# Nanobody substitutions against a bacterial transcriptional regulator

The target is a bacterial transcriptional regulator: MKARIGIASEELVRKYILDISGGKIKHVEGMPNIWFTSLTELSQVLTNDNIKLLNMLSHERSNSVVKLAEITDRSVEELSISIEKLTSKGFVRIEICGNEERLTAIYTSFEFLVGKELETIL

The starting nanobody, numbered sequentially along its chain, is: QVQLVESGGGMVQPGGSLRLSCAASGFRILFMGMSWVRRAPGKGPEWVSTIEPIDGTTNYADSVKGRFTISRDNAKNTLYLQMNSLKPEDTALYYCAAHQGYSVEAHWGQGTQVTVSS

Predicted starting complex, target first:
């Protein structure tokens, strides 16, 4: 599934998302569905390693941090930090199913929209 | 599966206090942006406050800054809004929302009514 990522100031983005939620405007296909407030913030989340991790989650049936650590030869601690960041920014879903947590990649491919035109529309 | 249930609303005189709660199930609030949004009669939604996932950084609308405090109890999976020095213009239906970053998709509760009047 593809994420359309936009970059705009926090004030503009909050207003846009709230207007959609309140029914004042409708989400238009082709407009961003995930927002960041800077390219710096974006680059800290969508690193090459994190993109690889999202791709692994989309193809793996077993979705534990421990198994991912074994596959990637990374520490559980380091991987957990990456998963938490991706979850907080809308790229991974953690669901509680009984006594287990299930990790799901929400998006595995990305389209970036930047520039003055985007801020004008907001 | 995912559910948000608000409580703690009611009628209160100006200057009074209320504490709202939002019980969450089906996900851990630690990993979600959690917000309070209110809707006054005949008006659109107005953002009130947000607590960020993980580090818990808080942000407030100017209209409530210094009077309202957002907090969470991760062990109880519950979000709170402490409302002090309440004013008639705070009268609204208060909603809890869970969101991942700034995404157009969010989960909403049904709201709890707060009425501030003499």
């Amino acid at each position: 599934m593809k994420a359309r990522i936009g970059i705009a100031s926090e004030e503009l983005v909050r207003k846009y998302i709230l207007d959609i939620s309140g029914g004042k405007i409708k989400h238009v296909e082709g407009m961003p569905n995930i927002w960041f407030t800077s390219l710096t913030e974006l680059s800290q989340v969508l690193t090459n390693d994190n993109i690889k991790l999202l791709n692994m989650l989309s193809h793996e049936r077993s979705n534990s941090v421990v198994k991912l650590a074994e596959i990637t030869d990374r520490s559980v601690e380091e991987l957990s930090i990456s998963i938490e960041k991706l979850t907080s920014k809308g790229f991974v879903r953690i669901e509680i199913c009984g006594n287990e947590e299930r990790l799901t990649a929400i998006y595995t491919s990305f389209e970036f929209l930047v520039g003055k035109e985007l801020e004008t529309i907001l | 599966q995912v559910q948000l249930v608000e409580s703690g609303g009611g009628m209160v005189q100006p200057g009074g206090s209320l504490r709202l709660s939002c019980a969450a199930s089906g996900f851990r609030i630690l990993f979600m942006g959690m917000s309070w949004v209110r809707r006054a009669p005949g008006k659109g939604p107005e953002w009130v406050s947000t607590i960020e996932p993980i580090d818990g950084t808080t942000n407030y609308a100017d209209s409530v800054k210094g009077r309202f405090t957002i907090s969470r109890d991760n062990a109880k999976n519950t979000l709170y809004l402490q409302m002090n020095s309440l004013k008639p213009e705070d009268t609204a239906l208060y909603y809890c929302a869970a969101h991942q970053g700034y995404s157009v998709e969010a989960h909403w509760g049904q709201g709890t009514q707060v009425t501030v009047s003499s």

All structures and outcomes here are computed predictions, and none has been tested by experiment.

## The binder's CDR loops

Is Y102L+V104G worth making?

Probably not; binding is predicted to fall sharply. The binder's Tyr102 hydrogen-bonds to the target's Glu10 and lies against Val13, Ile17 and Trp35, while its Val104 meets the target's Ile20, His27 and Asn33. The variant has no reliable bound position, perhaps because smaller side chains leave this surface poorly covered.

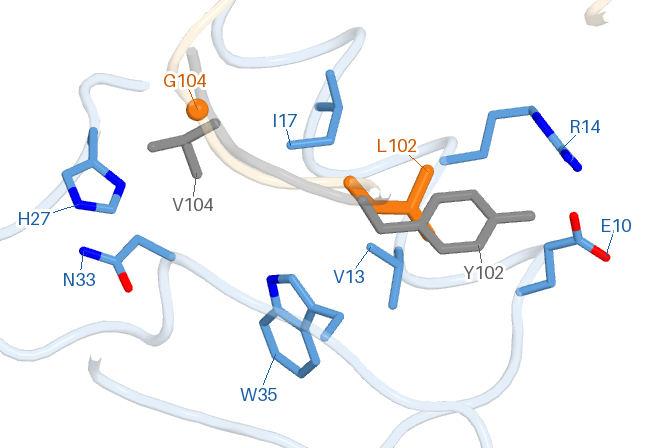
Y102L+V104G, with old side chains in gray, new ones in orange and target residues, including Glu10, Asn33 and Trp35, in blue. Only one of the repeated predictions is pictured each time, with dashes for its possible hydrogen bonds; the text goes by what most predictions agree on, which may be fewer bonds.

L30R+P53A: keep or toss?

Keep; predicted binding improves, and this becomes the best design so far. The binder's Leu30 has no steady partner, whereas Arg30 forms a salt bridge with the target's Glu84. Ala53 rests on the target's Ser88 as proline does, and the binder's Ser103 loses its hydrogen bond to the backbone of target Asn33. The charge pair may explain the gain, but this round cannot separate the substitutions.

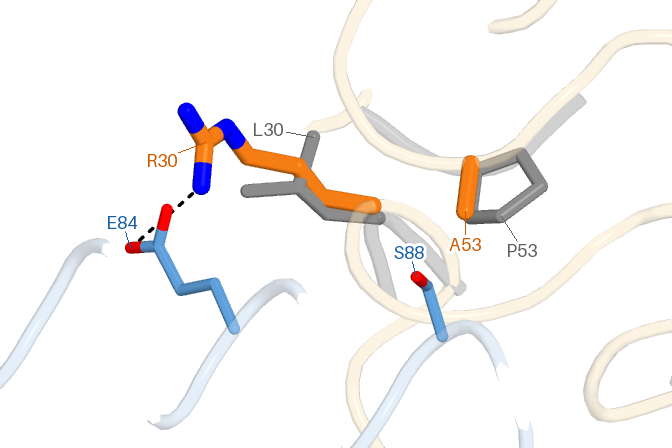
L30R+P53A beside the target's Glu84 and Ser88.

What does F31S do to binding?

Very little, by prediction, so it is not carried forward. The binder's Phe31 leans on the target's Glu84 and Ile94, while serine only grazes Thr87 and Ser88. The ring seems to add little overall.

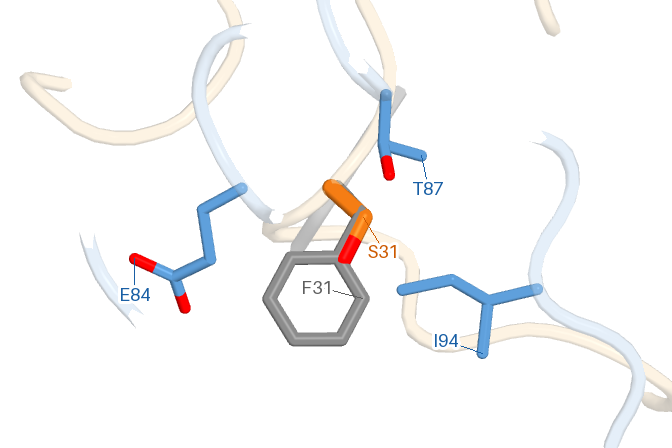
F31S with the target's Glu84, Thr87 and Ile94.

Is F31Y+G101S harmful or helpful to the complex?

Very harmful, in the prediction. Beforehand, the binder's Phe31 touches the target's Glu84 and Ile94, and its Gly101 makes a backbone hydrogen bond with target Ser88. Afterwards, no convincing complex forms. Glycine may allow a close approach that serine blocks, though the tyrosine could share the blame.

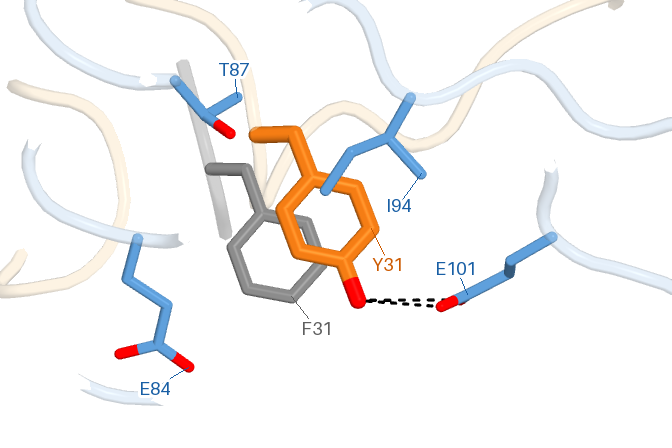
F31Y near the target's Glu84, Thr87, Ile94 and Glu101.

## Around the target's Ser88

Would Q100L+S103V be worthwhile?

Probably not; weaker binding is expected. The binder's Gln100 hydrogen-bonds to the target backbone at Thr87 and Val92, which leucine's side chain cannot do. Val103 sits more snugly than serine against the target's Asn33 and Ile34, but the binder's Tyr102 loses its backbone bond to target Trp35, and its Val104 no longer packs against Asn33. The losses appear to outweigh the new packing.

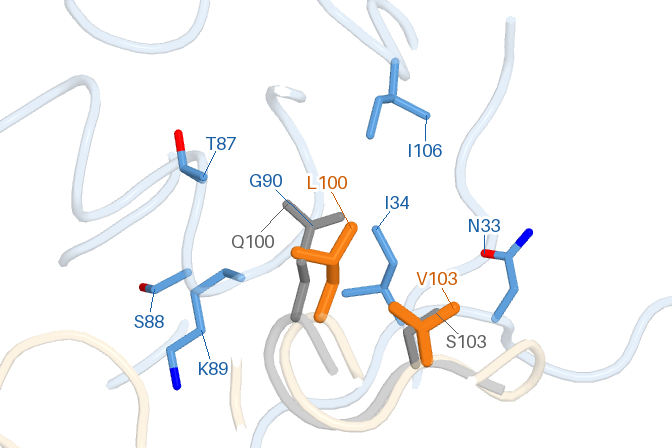
Q100L+S103V among the target's Asn33, Ile34, Thr87 and Gly90.

Should A53H be kept or tossed?

Tossed; modelled binding worsens. Histidine touches the target's Ser88 just as alanine does, but the binder's Tyr102 loses contact with target Ile17. The bulkier residue may nudge the neighbouring loop out of place.

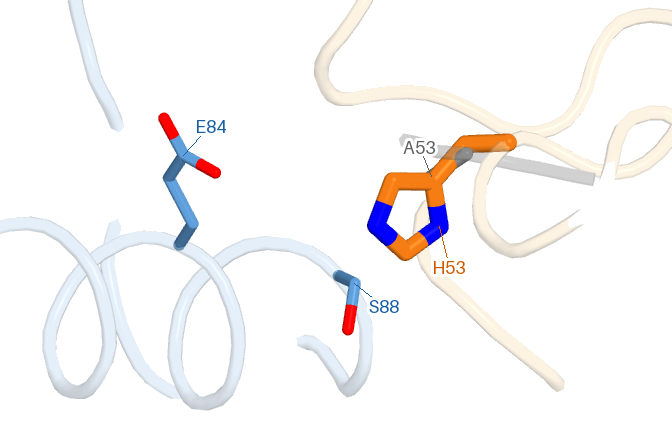
A53H next to the target's Glu84 and Ser88.

What consequence does R28Y+Q100T have for binding?

Predicted binding becomes far weaker. The substitutions remove the binder's Arg28, which forms a salt bridge with target Glu101, and its Gln100, which bonds to the target backbone. The variant cannot be placed with confidence. Threonine may be too short to stand in for glutamine, but neither change is isolated here.

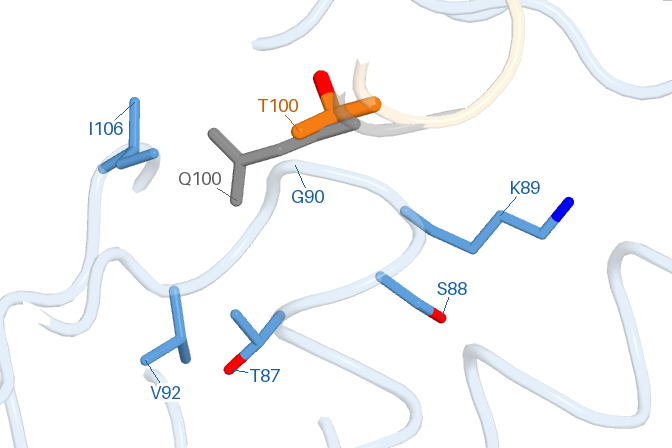
Q100T with the target's Thr87, Gly90 and Val92.

Does Q100D harm or help the complex?

It is predicted to do severe harm, and this substitution alone leaves no dependable bound arrangement. The amide of the binder's Gln100 can donate hydrogen bonds to the target backbone at Thr87 and Val92. Aspartate is shorter, negatively charged and unable to donate, so it is probably a poor partner for backbone carbonyls.

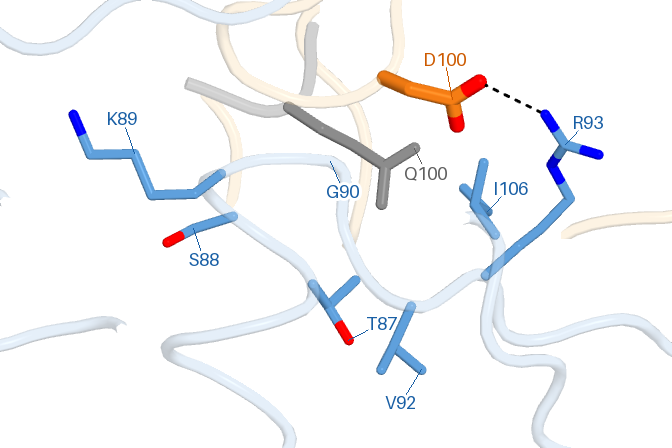
Q100D with the target's Thr87, Gly90, Val92 and Ile106.

## CDR3 near the target's Ile17 and Trp35

Is there a case for G101Y+V104Q?

Probably not; a large drop in binding is predicted. The binder's Gly101 and Val104 bond backbone to backbone with the target's Ser88 and Asn33, respectively, and the variant finds no clear way to dock. Crowding by tyrosine, a polar amide in place of valine, or both could be responsible.

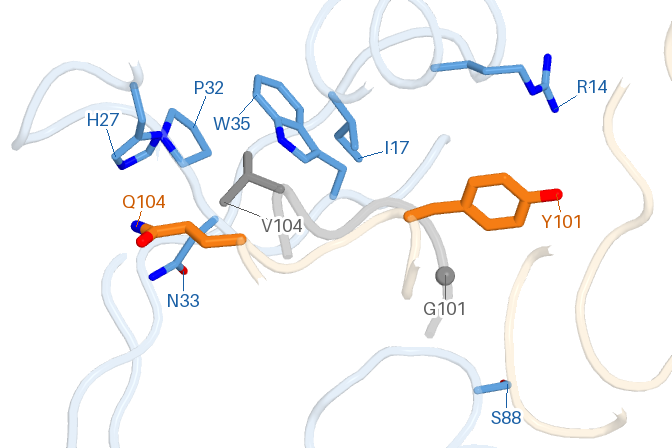
G101Y+V104Q amid the target's His27, Asn33, Trp35 and Ser88.

Y102F: keep or toss, as far as binding goes?

Either; predicted binding is about the same, and tyrosine stays. Phenylalanine gives up the hydrogen bond to the target's Glu10 but retains the ring's packing and the backbone bond to target Trp35. The binder's Glu52 also no longer sits close to the like-charged Glu10, which may offset the loss. The ring seems to matter more than its hydroxyl.

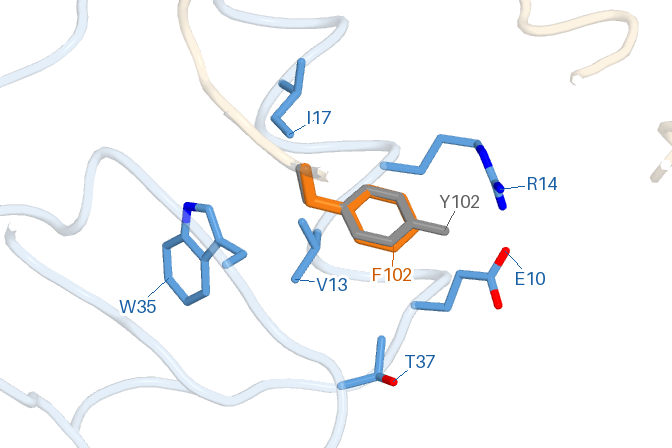
Y102F against the target's Glu10, Val13, Ile17 and Trp35.

How does G101Y alone affect binding?

Computed binding becomes much weaker. The binder's Gly101 bonds to the backbone of target Ser88, whereas tyrosine yields no trustworthy complex, even with the binder's Val104 intact. Every variant replacing this glycine fares badly, suggesting that the site lacks room for a side chain or needs glycine's backbone freedom.

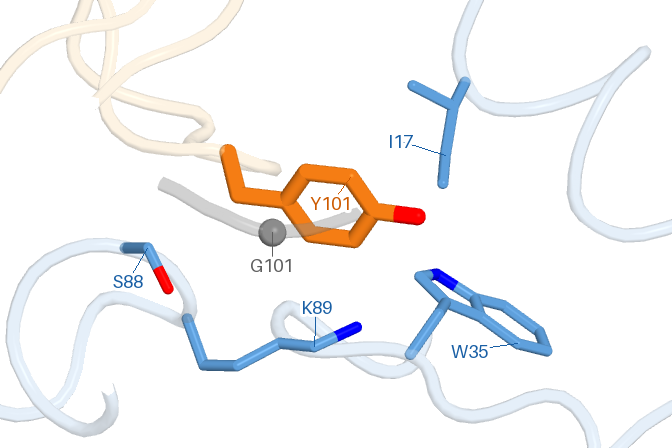
G101Y with the target's Ile17, Trp35, Ser88 and Lys89.

Is R30T+S103D harmful or helpful?

Harmful to predicted binding. Thr30 loses the salt bridge to the target's Glu84, and Asp103, like serine, only brushes the target. The backbone bonds from the binder's Tyr102 and Val104 to the target's Trp35 and Asn33 also disappear, so a loosened CDR3 may contribute to the decline.

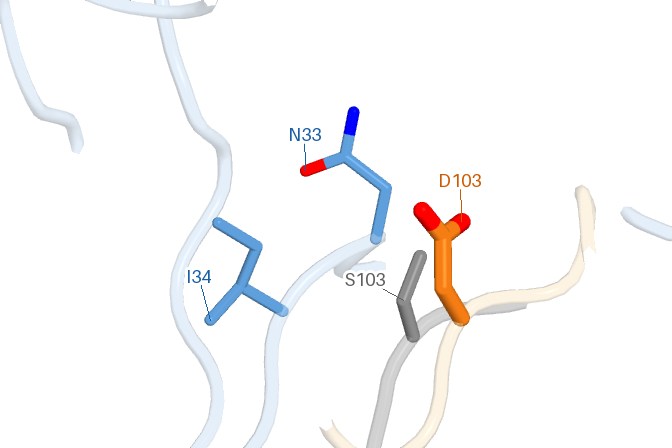
S103D beside the target's Asn33 and Ile34.

Is A106V worth making?

Probably, yes. A gain in binding is predicted, and it joins L30R+P53A in the best design so far. The binder's Ala106 makes no lasting contact, while valine just reaches the target's Ile17 and Ser21. It may fill a little space beside that helix, though such light contact is a thin explanation.

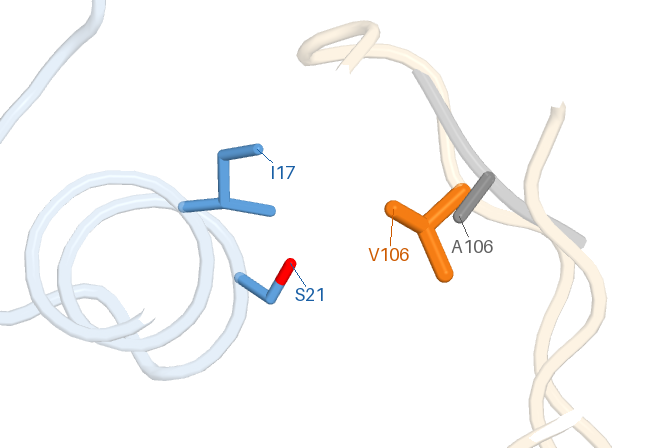
A106V near the target's Ile17 and Ser21.

## CDR1 near the target's Glu84 and Glu101

R30Y: keep or toss?

Either; little change in binding is expected, so the binder retains Arg30. Tyrosine trades the salt bridge with the target's Glu84 for a glancing touch. That charge pair therefore looks dispensable, a reason for caution in crediting it with the earlier gain.

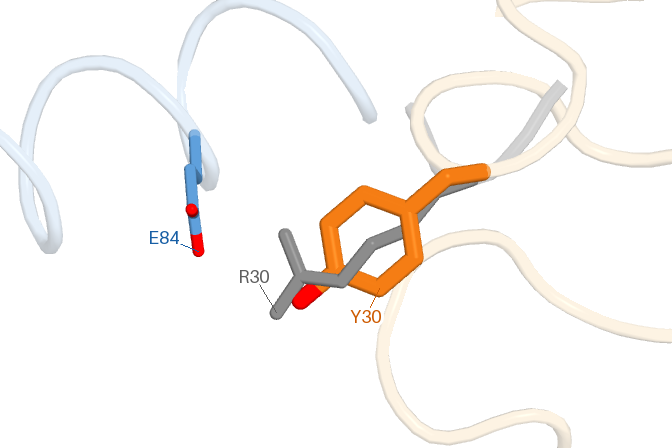
R30Y beside the target's Glu84.

What consequence does R28L have for binding?

Essentially none is predicted, and arginine stays. The binder's Arg28 pairs with the target's Glu101, whereas leucine settles against target Ile96. Nonpolar contact may compensate for the lost salt bridge.

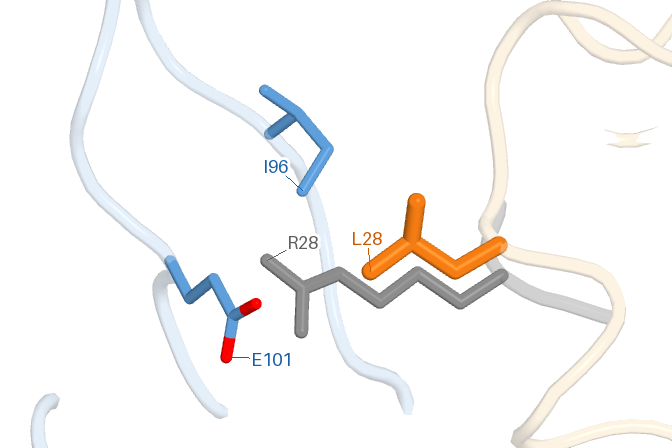
R28L with the target's Ile96 and Glu101.

Does R28K harm or help the complex?

Neither; it is modelled as roughly neutral and is not adopted. Lysine preserves the positive charge and the salt bridge to the target's Glu101, which plausibly makes it interchangeable with arginine.

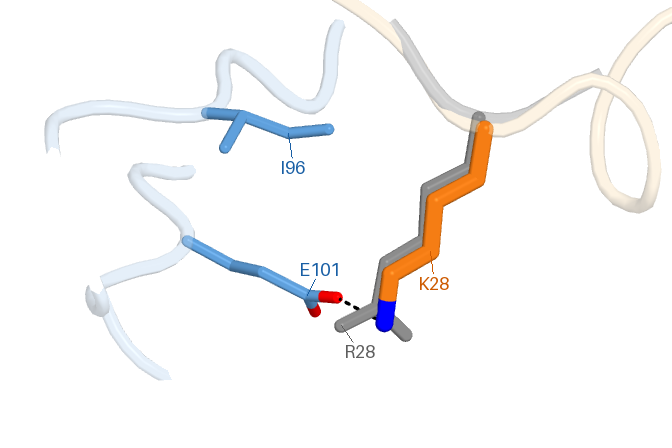
R28K with the target's Ile96 and Glu101.

Would F31L be worthwhile?

Probably, yes; stronger binding is predicted, and it enters the best design so far. The binder's Phe31 contacts the target's Glu84, Thr87 and Ile94, while leucine keeps only Glu84. The contacts do not explain the gain. Since serine is neutral here in an earlier round, smaller size alone is unlikely to be the reason.

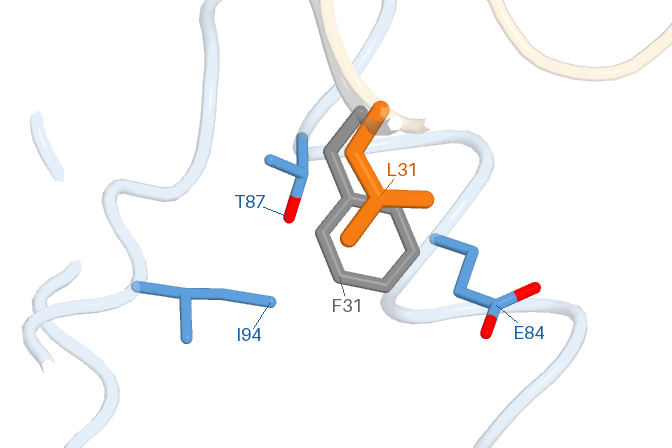
F31L near the target's Glu84, Thr87 and Ile94.

Should G26Y be kept or tossed?

Either would do; predicted binding hardly moves, and glycine stays. The binder's Gly26 skims the target's Ile94 and Ile96, and tyrosine only skims Ile96. The position seems too peripheral for the ring to matter.

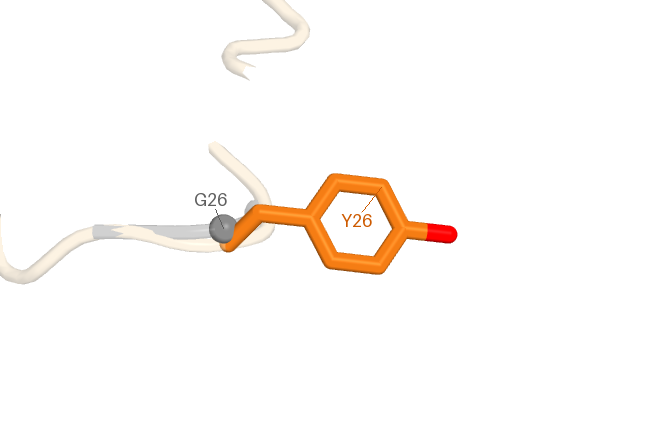
G26Y, with no target residue close enough to be drawn.

## The whole interface

The best design overall carries L30R+F31L+P53A+A106V. Its interface is modelled with confidence, and it is predicted to bind far better than the start.

Its sequence is: QVQLVESGGGMVQPGGSLRLSCAASGFRIRLMGMSWVRRAPGKGPEWVSTIEAIDGTTNYADSVKGRFTISRDNAKNTLYLQMNSLKPEDTALYYCAAHQGYSVEVHWGQGTQVTVSS

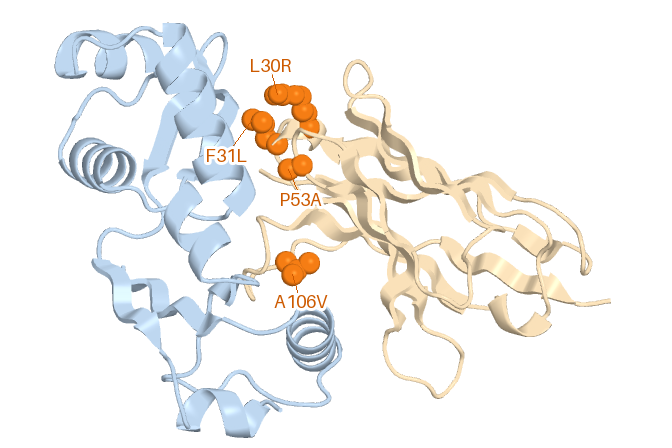
The whole final complex, with the target in pale blue, the binder in pale orange and side chains that differ from the start as orange spheres.

What does this target want from a binder?

The predictions favor a CDR3 that hydrogen-bonds to the target's backbone. That means glutamine at binder position 100 for the target's Thr87 and Val92, glycine at 101 against target Ser88, and an aromatic ring at 102 over target Val13, Ile17 and Trp35. The binder's Val104 also looks worth preserving, though it is never changed alone. Its framework residues Val37, Pro45, Trp47 and Trp108, never varied, cover the target helix from Arg14 to Gly22.

Around that core, the predictions favor leucine at binder position 31, valine at 106 and alanine over histidine at 53. Arginines at 28 and 30 pair with target glutamates, but each can be replaced at little predicted cost. The changes to avoid are adding a side chain at 101, losing the amide at 100, placing a bulky ring at 53 and shrinking 102 and 104 together. Valine and aspartate at 103 are also suspect, although both appear only alongside other substitutions.